A lysine near the end of an exposed strand is the most distinctive feature of this site, a positive charge beside a largely apolar surface of tyrosine, alanine and isoleucine. It belongs to a DNA topoisomerase domain protein from Bacilli, and the binder is an antibody Fv with a heavy and a light chain.

Target sequence: MNLNNREETITLLKELNEKGYQYVVRDEDMPYLCCFSLKPKKYLDINGWGYIDPDAPKAMMAYAIKNTDITEISWSNRSATSITDFLVGA

Starting design: VH: EVKLVESGGDLVKPGGSLKLSCAASGFTFSLIGMSWVRQTPDKRLEWVATINHDGSEKYYPDSVKGRFTISRDNAKNTLYLQMSSLKSEDTAMYYCARFLNPPLSEMEYWGQGTTVTVSS VL: DIELTQSPSSLTVTAGEKVTMSCKSSQSLYNSLNNADLLTWYQQKPGQPPKLLIYWADARASGVPDRFTGSGSGRDFTLTISSVQAEDLAVYYCQNPNLYQTTFGAGTKLELK

Computed backbone of the complex, before any changes:
């Protein structure tokens, strides 16, 4: 299924949240959302979000969802969006 | 901007060893996974090795598993490929490639390549 | 292992013509959690490394001209060049991207008359 669809993406976010993903972001101008298990931050030299913390527990590999219609999750956001908080408001 | 420069390609005999380097600049190297991909004389592309951002996970196809080791030094912004027990079928142009941003593994940035020739 | 079969192996066309080329996978490349078909296209011009054109079957990489369009789903994918330019002389490769095992098609060589 290749449709960009808000409800379909919310279902996928619920599934990823159950697997341990806690944060969702969008890299600059990209047609996908990225999910992280630990809180990422912005890196301007890659125009994207990433996670480096040598002292934290091992993060799960980040995961992408093809989506263009959840526009409130964007590169202009100052910090990563909590998936749990987003799902409550959805 | 993003720049990747391979070096260390050479002519070697079968059974020999060689270590390739890839110098990276223009991005925070420790954020992003890297791969080696080779192009054989018949122009086929073959994936050779992948390493994640901190070097904790490494992946290889069966054709090189046990003979090649990918590694990285994040303090020096350098990717390596240690090759041993080289065979004639390892003759190729070797590219290092940087993935798109996490979590993607499509290869947006490629170096110019370094040539490895394995012959008697 | 996933096998990718590209056809035709080569094409000769006149500048300005529409070109299509095919990549067929031995298994479906659709991933329901990504909501995407995981098929990548690269262009390799003579003497250069490969260049990313299309990812996720139909997403154009940065800086890729509008004349390049990726399409298809499941096992069957197409790259279309709507009006071939002289600089499009290249070999085009499809790829099944995967951290554990990635494969490339054998390529389609585009030549101009």
């Amino acid at each position: 299924m290749n449709l960009n669809n808000r409800e379909e993406t919310i279902t996928l976010l619920k599934e990823l949240n159950e697997k341990g993903y806690q944060y969702v972001v969008r890299d600059e101008d990209m047609p996908y959302l990225c999910c992280f298990s630990l809180k990422p931050k912005k890196y301007l030299d890659i125009n994207g979000w990433g996670y480096i913390d040598p002292d934290a527990p091992k993060a799960m590999m980040a995961y992408a969802i093809k989506n263009t219609d959840i526009t409130e999750i964007s590169w202009s956001n100052r910090s990563a969006t909590s998936i749990t908080d987003f799902l409550v408001g959805a | 901007e993003v720049k990747l420069v391979e070096s260390g390609g050479d002519l070697v005999k079968p059974g020999g060893s060689l270590k390739l380097s890839c110098a990276a600049s223009g991005f925070t190297f420790s954020l992003i996974g890297m791969s080696w991909v080779r192009q054989t004389p018949d122009k086929r592309l073959e994936w050779v090795a992948t390493i994640n951002h901190d070097g904790s996970e490494k992946y290889y196809p069966d054709s090189v598993k046990g003979r090649f080791t990918i590694s990285r030094d994040n303090a020096k912004n350098t990717l390596y490929l240690q090759m041993s027990s080289l065979k004639s079928e390892d003759t190729a142009m070797y590219y290092c490639a940087r993935f798109l941003n996490p979590p993607l593994s499509e290869m947006e940035y490629w170096g110019q390549g370094t040539t490895v020739t394995v012959s008697s | 292992d996933i096998e990718l079969t590209q056809s035709p192996s080569s094409l000769t066309v006149t500048a300005g013509e529409k070109v299509t080329m095919s990549c067929k996978s031995s298994q479906s490349l659709y991933n329901s959690l990504n909501n995407a078909d995981l098929l990548t296209w690269y262009q390799q011009k003579p003497g250069q490394p490969p260049k990313l054109l299309i990812y996720w079957a139909d997403a154009r990489a940065s800086g890729v001209p509008d004349r390049f369009t990726g399409s298809g789903s499941g096992r069957d994918f197409t790259l279309t060049i709507s009006s071939v330019q002289a600089e499009d002389l290249a070999v085009y490769y499809c790829q099944n991207p995967n951290l554990y095992q990635t494969t490339f098609g054998a390529g389609t060589k585009l030549e101009l008359k």

Every structure and every binding outcome described here is computed by a model; none is measured. Residues are numbered sequentially along each chain shown, not by an antibody scheme. Binder residues carry the prefix H: or L:, and target residues carry none. The lysine is K66, and in the starting design it forms a salt bridge with L:D58 in CDR-L2. L:W56 packs on the strand leading up to it, CDR-H3 covers the middle of the site, and CDR-H1 reaches Y43, D45 and I46 on the far side.

The first design carries the swaps L:S32R/L:N34K in CDR-L1. It is a better predicted binder than the start and becomes the working design. L:S32 only grazes the helix residue L12, whereas L:R32 forms a salt bridge with E15 on the same helix. L:K34 still packs on Y63 and keeps the backbone pairing with K66, but the hydrogen bond that L:N34 makes to the backbone of A64 is gone. Opposite charges meeting at E15 probably help, though this design alone cannot divide the credit between the swaps.

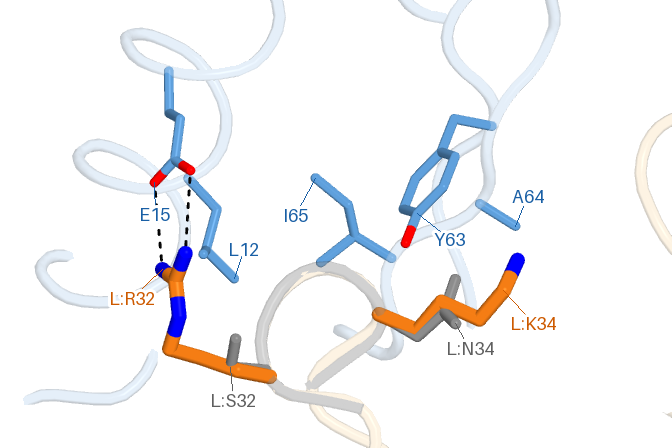
Close-up of L:S32R/L:N34K, with the old side chains in gray, the new ones in orange and target residues L12, E15, Y63, A64 and I65 in blue. Here and below, any dashes link polar atoms that lie close in one sampled model; only those that persist from model to model count as bonds in the text.

The next design carries H:N101L in CDR-H3. The swap is predicted to diminish binding severely, and the working design stays as it is. H:N101 hydrogen-bonds to D27 and to the backbone of I46, and also packs on I46. The model gives no trustworthy placement for the leucine. A likely reason is polarity: a leucine side chain cannot form hydrogen bonds.

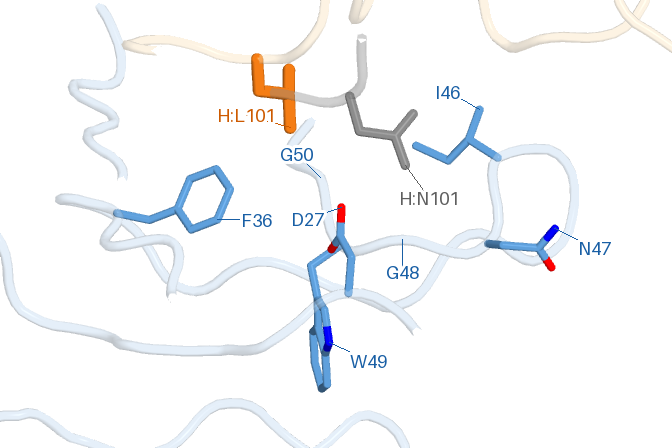
Close-up of H:N101L laid onto the earlier pose, with target residues D27, F36, I46, N47, G48, W49 and G50.

Two swaps in CDR-H1 come together in the design with H:F27L/H:S30R. It is predicted to destabilize the complex strongly and is dropped. Before the change, H:F27 lightly touches D45 and I46, and H:S30 does the same to I52. Neither new side chain is placed reliably. The loss of an aromatic ring and the arrival of a large charged group near an apolar isoleucine are both plausible causes, and nothing here separates them.

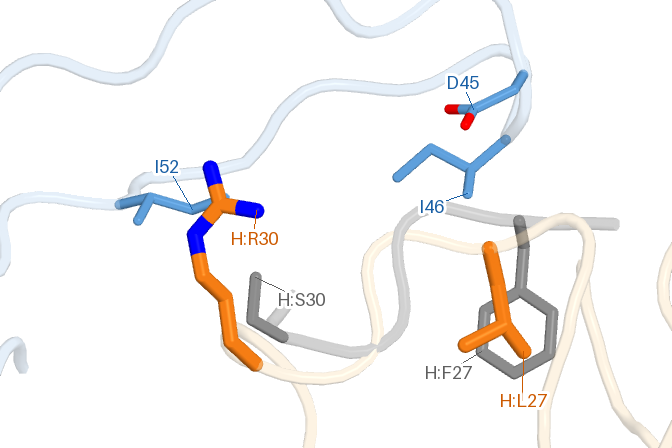
Close-up of H:F27L/H:S30R laid onto the earlier pose, with target residues D45, I46 and I52.

In CDR-H3, the following design has H:P103A. The modelled interface improves, and the swap is carried forward. Alanine packs on the same residues as proline did, namely C34, A62, Y63 and A64, so the local contacts do not account for the gain. Changes appear elsewhere: H:L31 now packs on P54 instead of I52, and H:H53 packs on P54 and hydrogen-bonds to its backbone, while H:N101 gives up its hydrogen bonds to D27 and I46. The smaller side chain may let the loops settle differently.

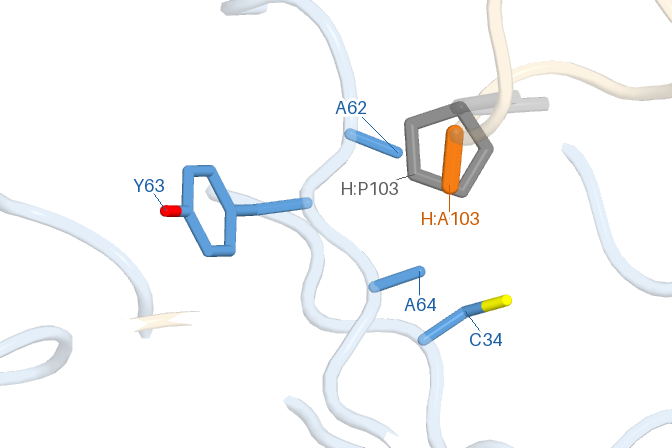
Close-up of H:P103A, with target residues C34, A62, Y63 and A64.

One swap on each chain makes up the design with H:L31M/L:K34E. It is a far poorer predicted binder, and the working design stands. H:L31 packs on Y43, I46, G50 and P54; H:M31 keeps only Y43 and G50. L:E34 still packs on Y63 and gains a hydrogen bond from its own backbone to that residue, but the backbone pairing with K66 is lost. Contacts weaken at both positions, so the blame cannot be assigned to either.

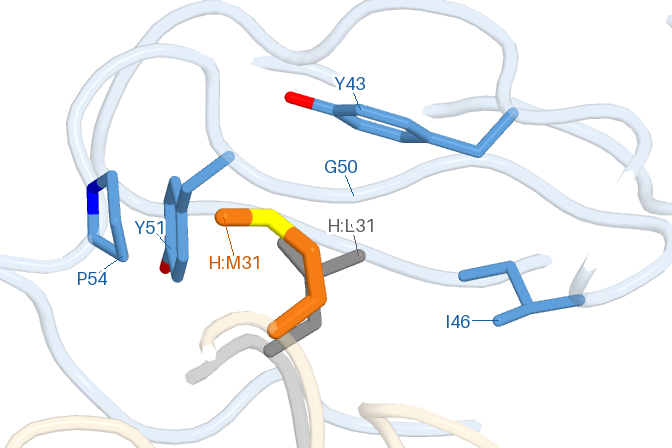
Close-up of H:L31M, with target residues Y43, I46, G50, Y51 and P54.

Further along CDR-H3, the next design has H:L100P. Predicted binding falls sharply, and the swap is not kept. H:L100 makes only slight contact with Y32, too little to explain such a drop, and the proline has no dependable position in the model. Proline is a rigid residue, so a disturbed loop is a reasonable guess, but no more than that.

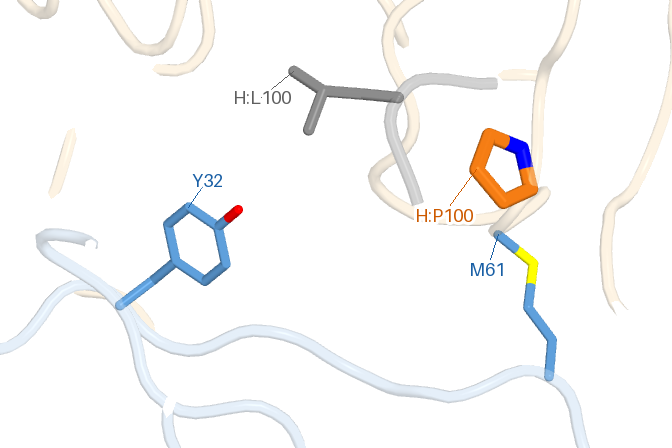
Close-up of H:L100P laid onto the earlier pose, with target residues Y32 and M61.

Its neighbour changes in the design with H:F99T. The swap is predicted to destabilize the complex by a wide margin, leaving the working design unchanged. H:F99 packs on M61, a methionine in the loop before the strand. Threonine is not confidently placed there. Being smaller and more polar, it probably offers this apolar side chain much less.

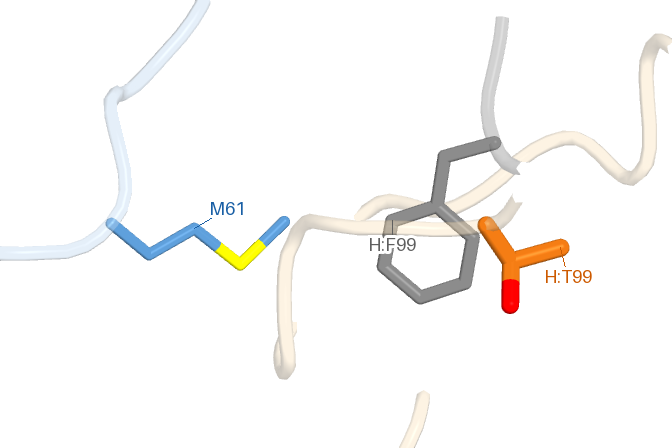
Close-up of H:F99T laid onto the earlier pose, with target residue M61.

The design with H:L104G strips a CDR-H3 side chain back to hydrogen. It is a poorer predicted binder, though not disastrously so, and it is set aside. H:L104 packs on Y32 and A64, while glycine keeps no lasting contact with the target. H:N101 moves onto Y32 and L:K34 hydrogen-bonds to the backbone of A64, but H:H53 loses P54 and H:F99 loses M61. The likeliest reason is the missing apolar bulk over Y32 and A64.

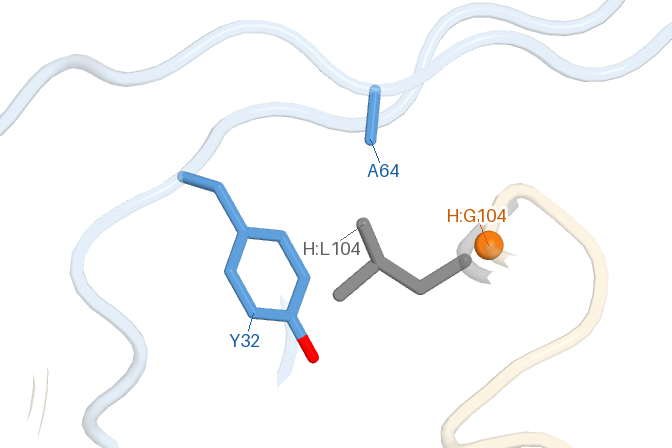
Close-up of H:L104G, with target residues Y32 and A64.

Another two-chain design pairs H:G26Q with L:D58M. The modelled interface deteriorates badly, and neither swap is retained. H:G26 merely brushes D45, whereas L:D58 holds the salt bridge with K66. Both replacements lack a reliable position. Methionine has no charge to offer the lysine, which probably matters, but the glutamine may contribute as well.

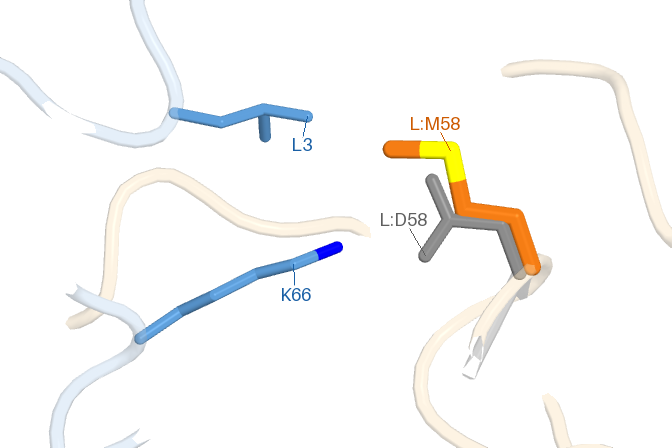
Close-up of L:D58M laid onto the earlier pose, with target residues L3 and K66.

L:A61N, in CDR-L2, is the only swap in the design that follows. It is predicted to diminish binding greatly, so the working design remains. Neither the alanine nor the asparagine has a steady contact with the target. The contacts therefore offer no explanation, and any effect is presumably indirect.

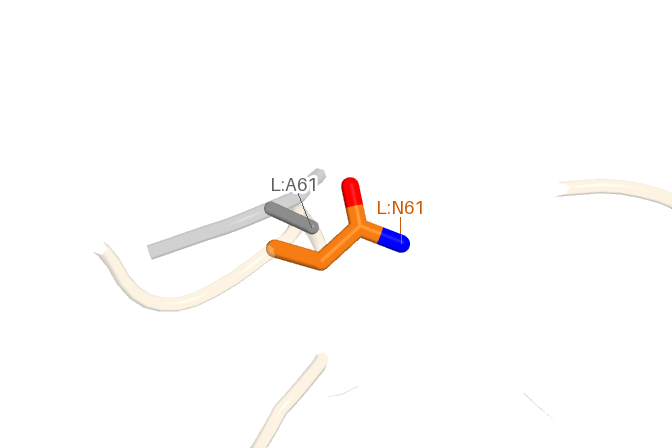
Close-up of L:A61N, where no target residue lies close enough to be drawn.

Position 99 of the heavy chain changes again in the design with H:F99I. This too is a much poorer predicted binder, and H:F99 stays. Isoleucine is apolar, as phenylalanine is, yet the model does not place it confidently against M61. Since apolar character is kept here, the aromatic ring itself seems to be what is missed.

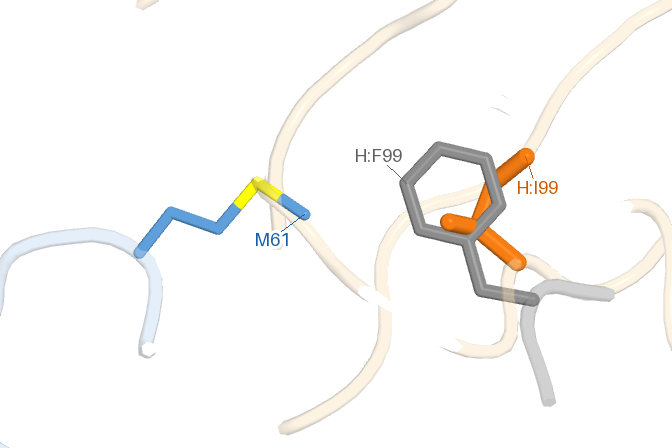
Close-up of H:F99I laid onto the earlier pose, with target residue M61.

The design with H:R98K exchanges one positive residue for another at the base of CDR-H3. Predicted binding drops heavily, and the swap goes no further. H:R98 has only a faint contact with I46, and H:K98 has no steady one. Charge is preserved and little contact is at stake, so the size of the loss goes unexplained.

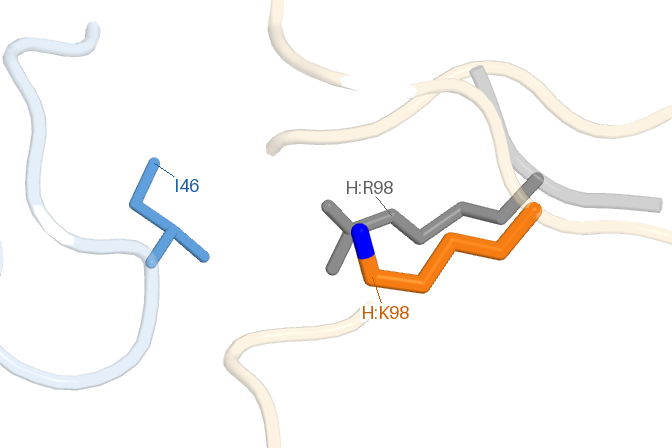
Close-up of H:R98K, with target residue I46.

On the light chain, the next design has L:W56Y. Predicted binding is essentially level with that of the working design, which is left as it was. L:W56 packs on Y32, A64, I65 and K66. L:Y56 keeps Y32 and K66, and its backbone hydrogen-bonds to K66; elsewhere, H:N101 regains its hydrogen bond to D27. Both side chains are aromatic, which may be why the smaller one serves about as well.

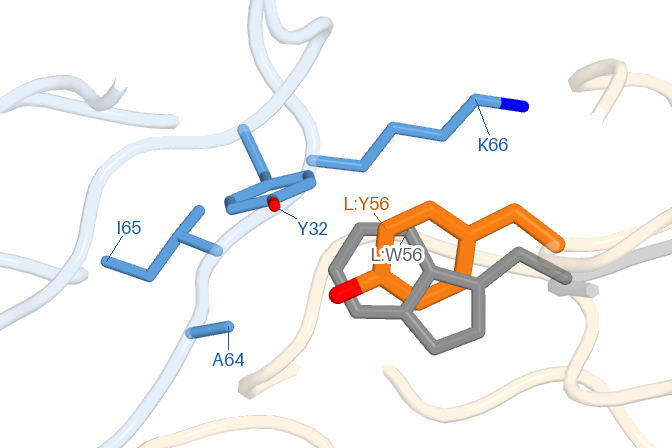
Close-up of L:W56Y, with target residues Y32, A64, I65 and K66.

In CDR-H2, the design with H:D54N is next. The swap is predicted to boost binding, and it joins the working design. H:D54 lies lightly against P54 and the acidic D55. H:N54 hydrogen-bonds to the backbone of A59, and the framework residue H:N74 gains a hydrogen bond to D55. Removing a negative charge from beside an aspartate is a plausible source of the gain.

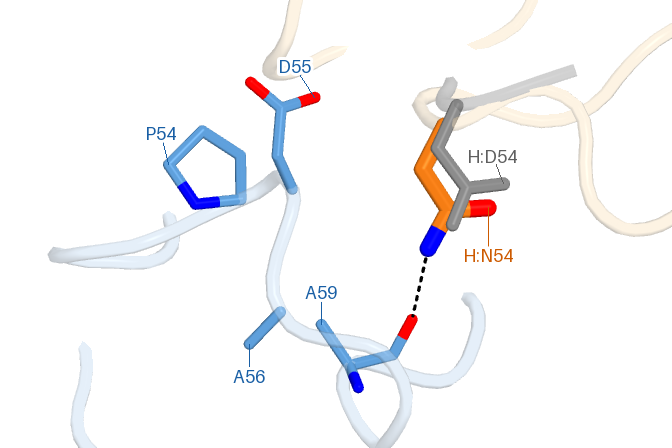
Close-up of H:D54N, with target residues P54, D55, A56 and A59.

The design with L:K34N restores the starting residue at that position while L:R32 stays in place. It performs about the same as the working design and is not adopted. L:N34 keeps Y63 and the backbone pairing with K66, and adds hydrogen bonds to Y63 and the backbone of A64; L:N31 also bonds to Y63. Against that, the hydrogen bonds of H:N54 to A59 and H:N74 to D55 disappear. These opposing changes may roughly cancel.

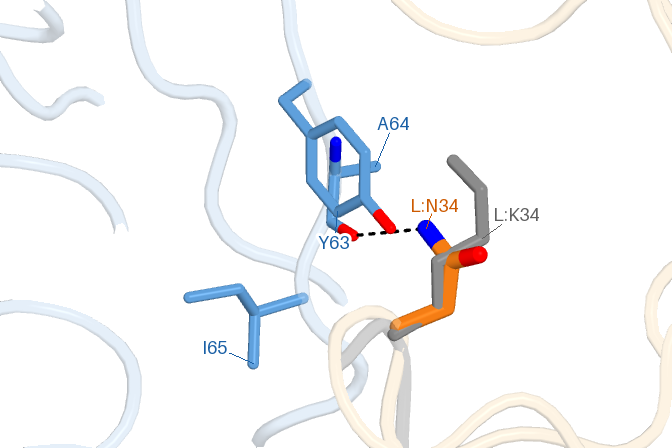
Close-up of L:K34N, with target residues Y63, A64 and I65.

The overall best is therefore the design that carries L:S32R, L:N34K, H:P103A and H:D54N. It is a far better predicted binder than the start.

Final design: VH: EVKLVESGGDLVKPGGSLKLSCAASGFTFSLIGMSWVRQTPDKRLEWVATINHNGSEKYYPDSVKGRFTISRDNAKNTLYLQMSSLKSEDTAMYYCARFLNPALSEMEYWGQGTTVTVSS VL: DIELTQSPSSLTVTAGEKVTMSCKSSQSLYNRLKNADLLTWYQQKPGQPPKLLIYWADARASGVPDRFTGSGSGRDFTLTISSVQAEDLAVYYCQNPNLYQTTFGAGTKLELK

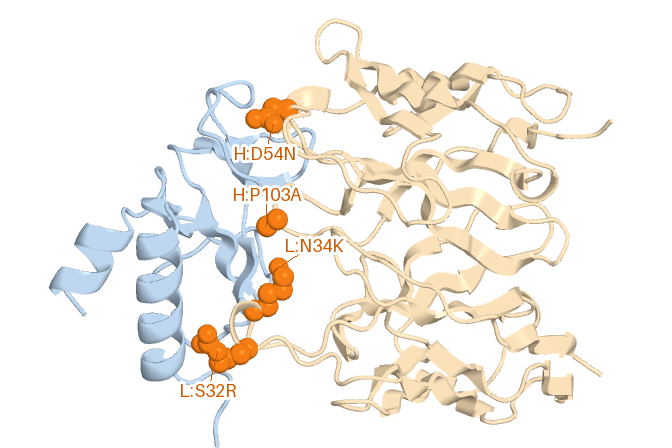
The whole final complex, with the target in pale blue, the binder in pale orange and the side chains that differ from the start shown as orange spheres.

The predictions favor a binder that matches this target's character patch by patch. M61 wants an aromatic side chain, and H:F99 supplies it; neither threonine nor isoleucine substitutes. Y32 and A64 want apolar bulk from H:L104, while the nearby strand up to K66 accepts either tryptophan or tyrosine at L:56. At H:103, beside C34, A62, Y63 and A64, small alanine is preferred to proline.

Charge matters at the edges. E15 favors a positive partner, and L:R32 provides one. With lysine and asparagine about equal at L:34 in the later background, the arginine looks the likelier source of the first gain. K66 suits the acidic L:D58, although the only swap tested there comes with another. Near D55, a neutral, polar H:N54 is favored over an acid.

Position H:101 should stay polar: leucine fails there, even though the asparagine's partners shift from design to design. H:L31 packs well on Y43, I46, G50 and P54, but its only test is a joint one, as are those of H:F27 and H:S30. Finally, the predictions advise against disturbing H:R98, H:L100 and L:A61, which touch the target little or not at all, yet cost a great deal when changed as they are here.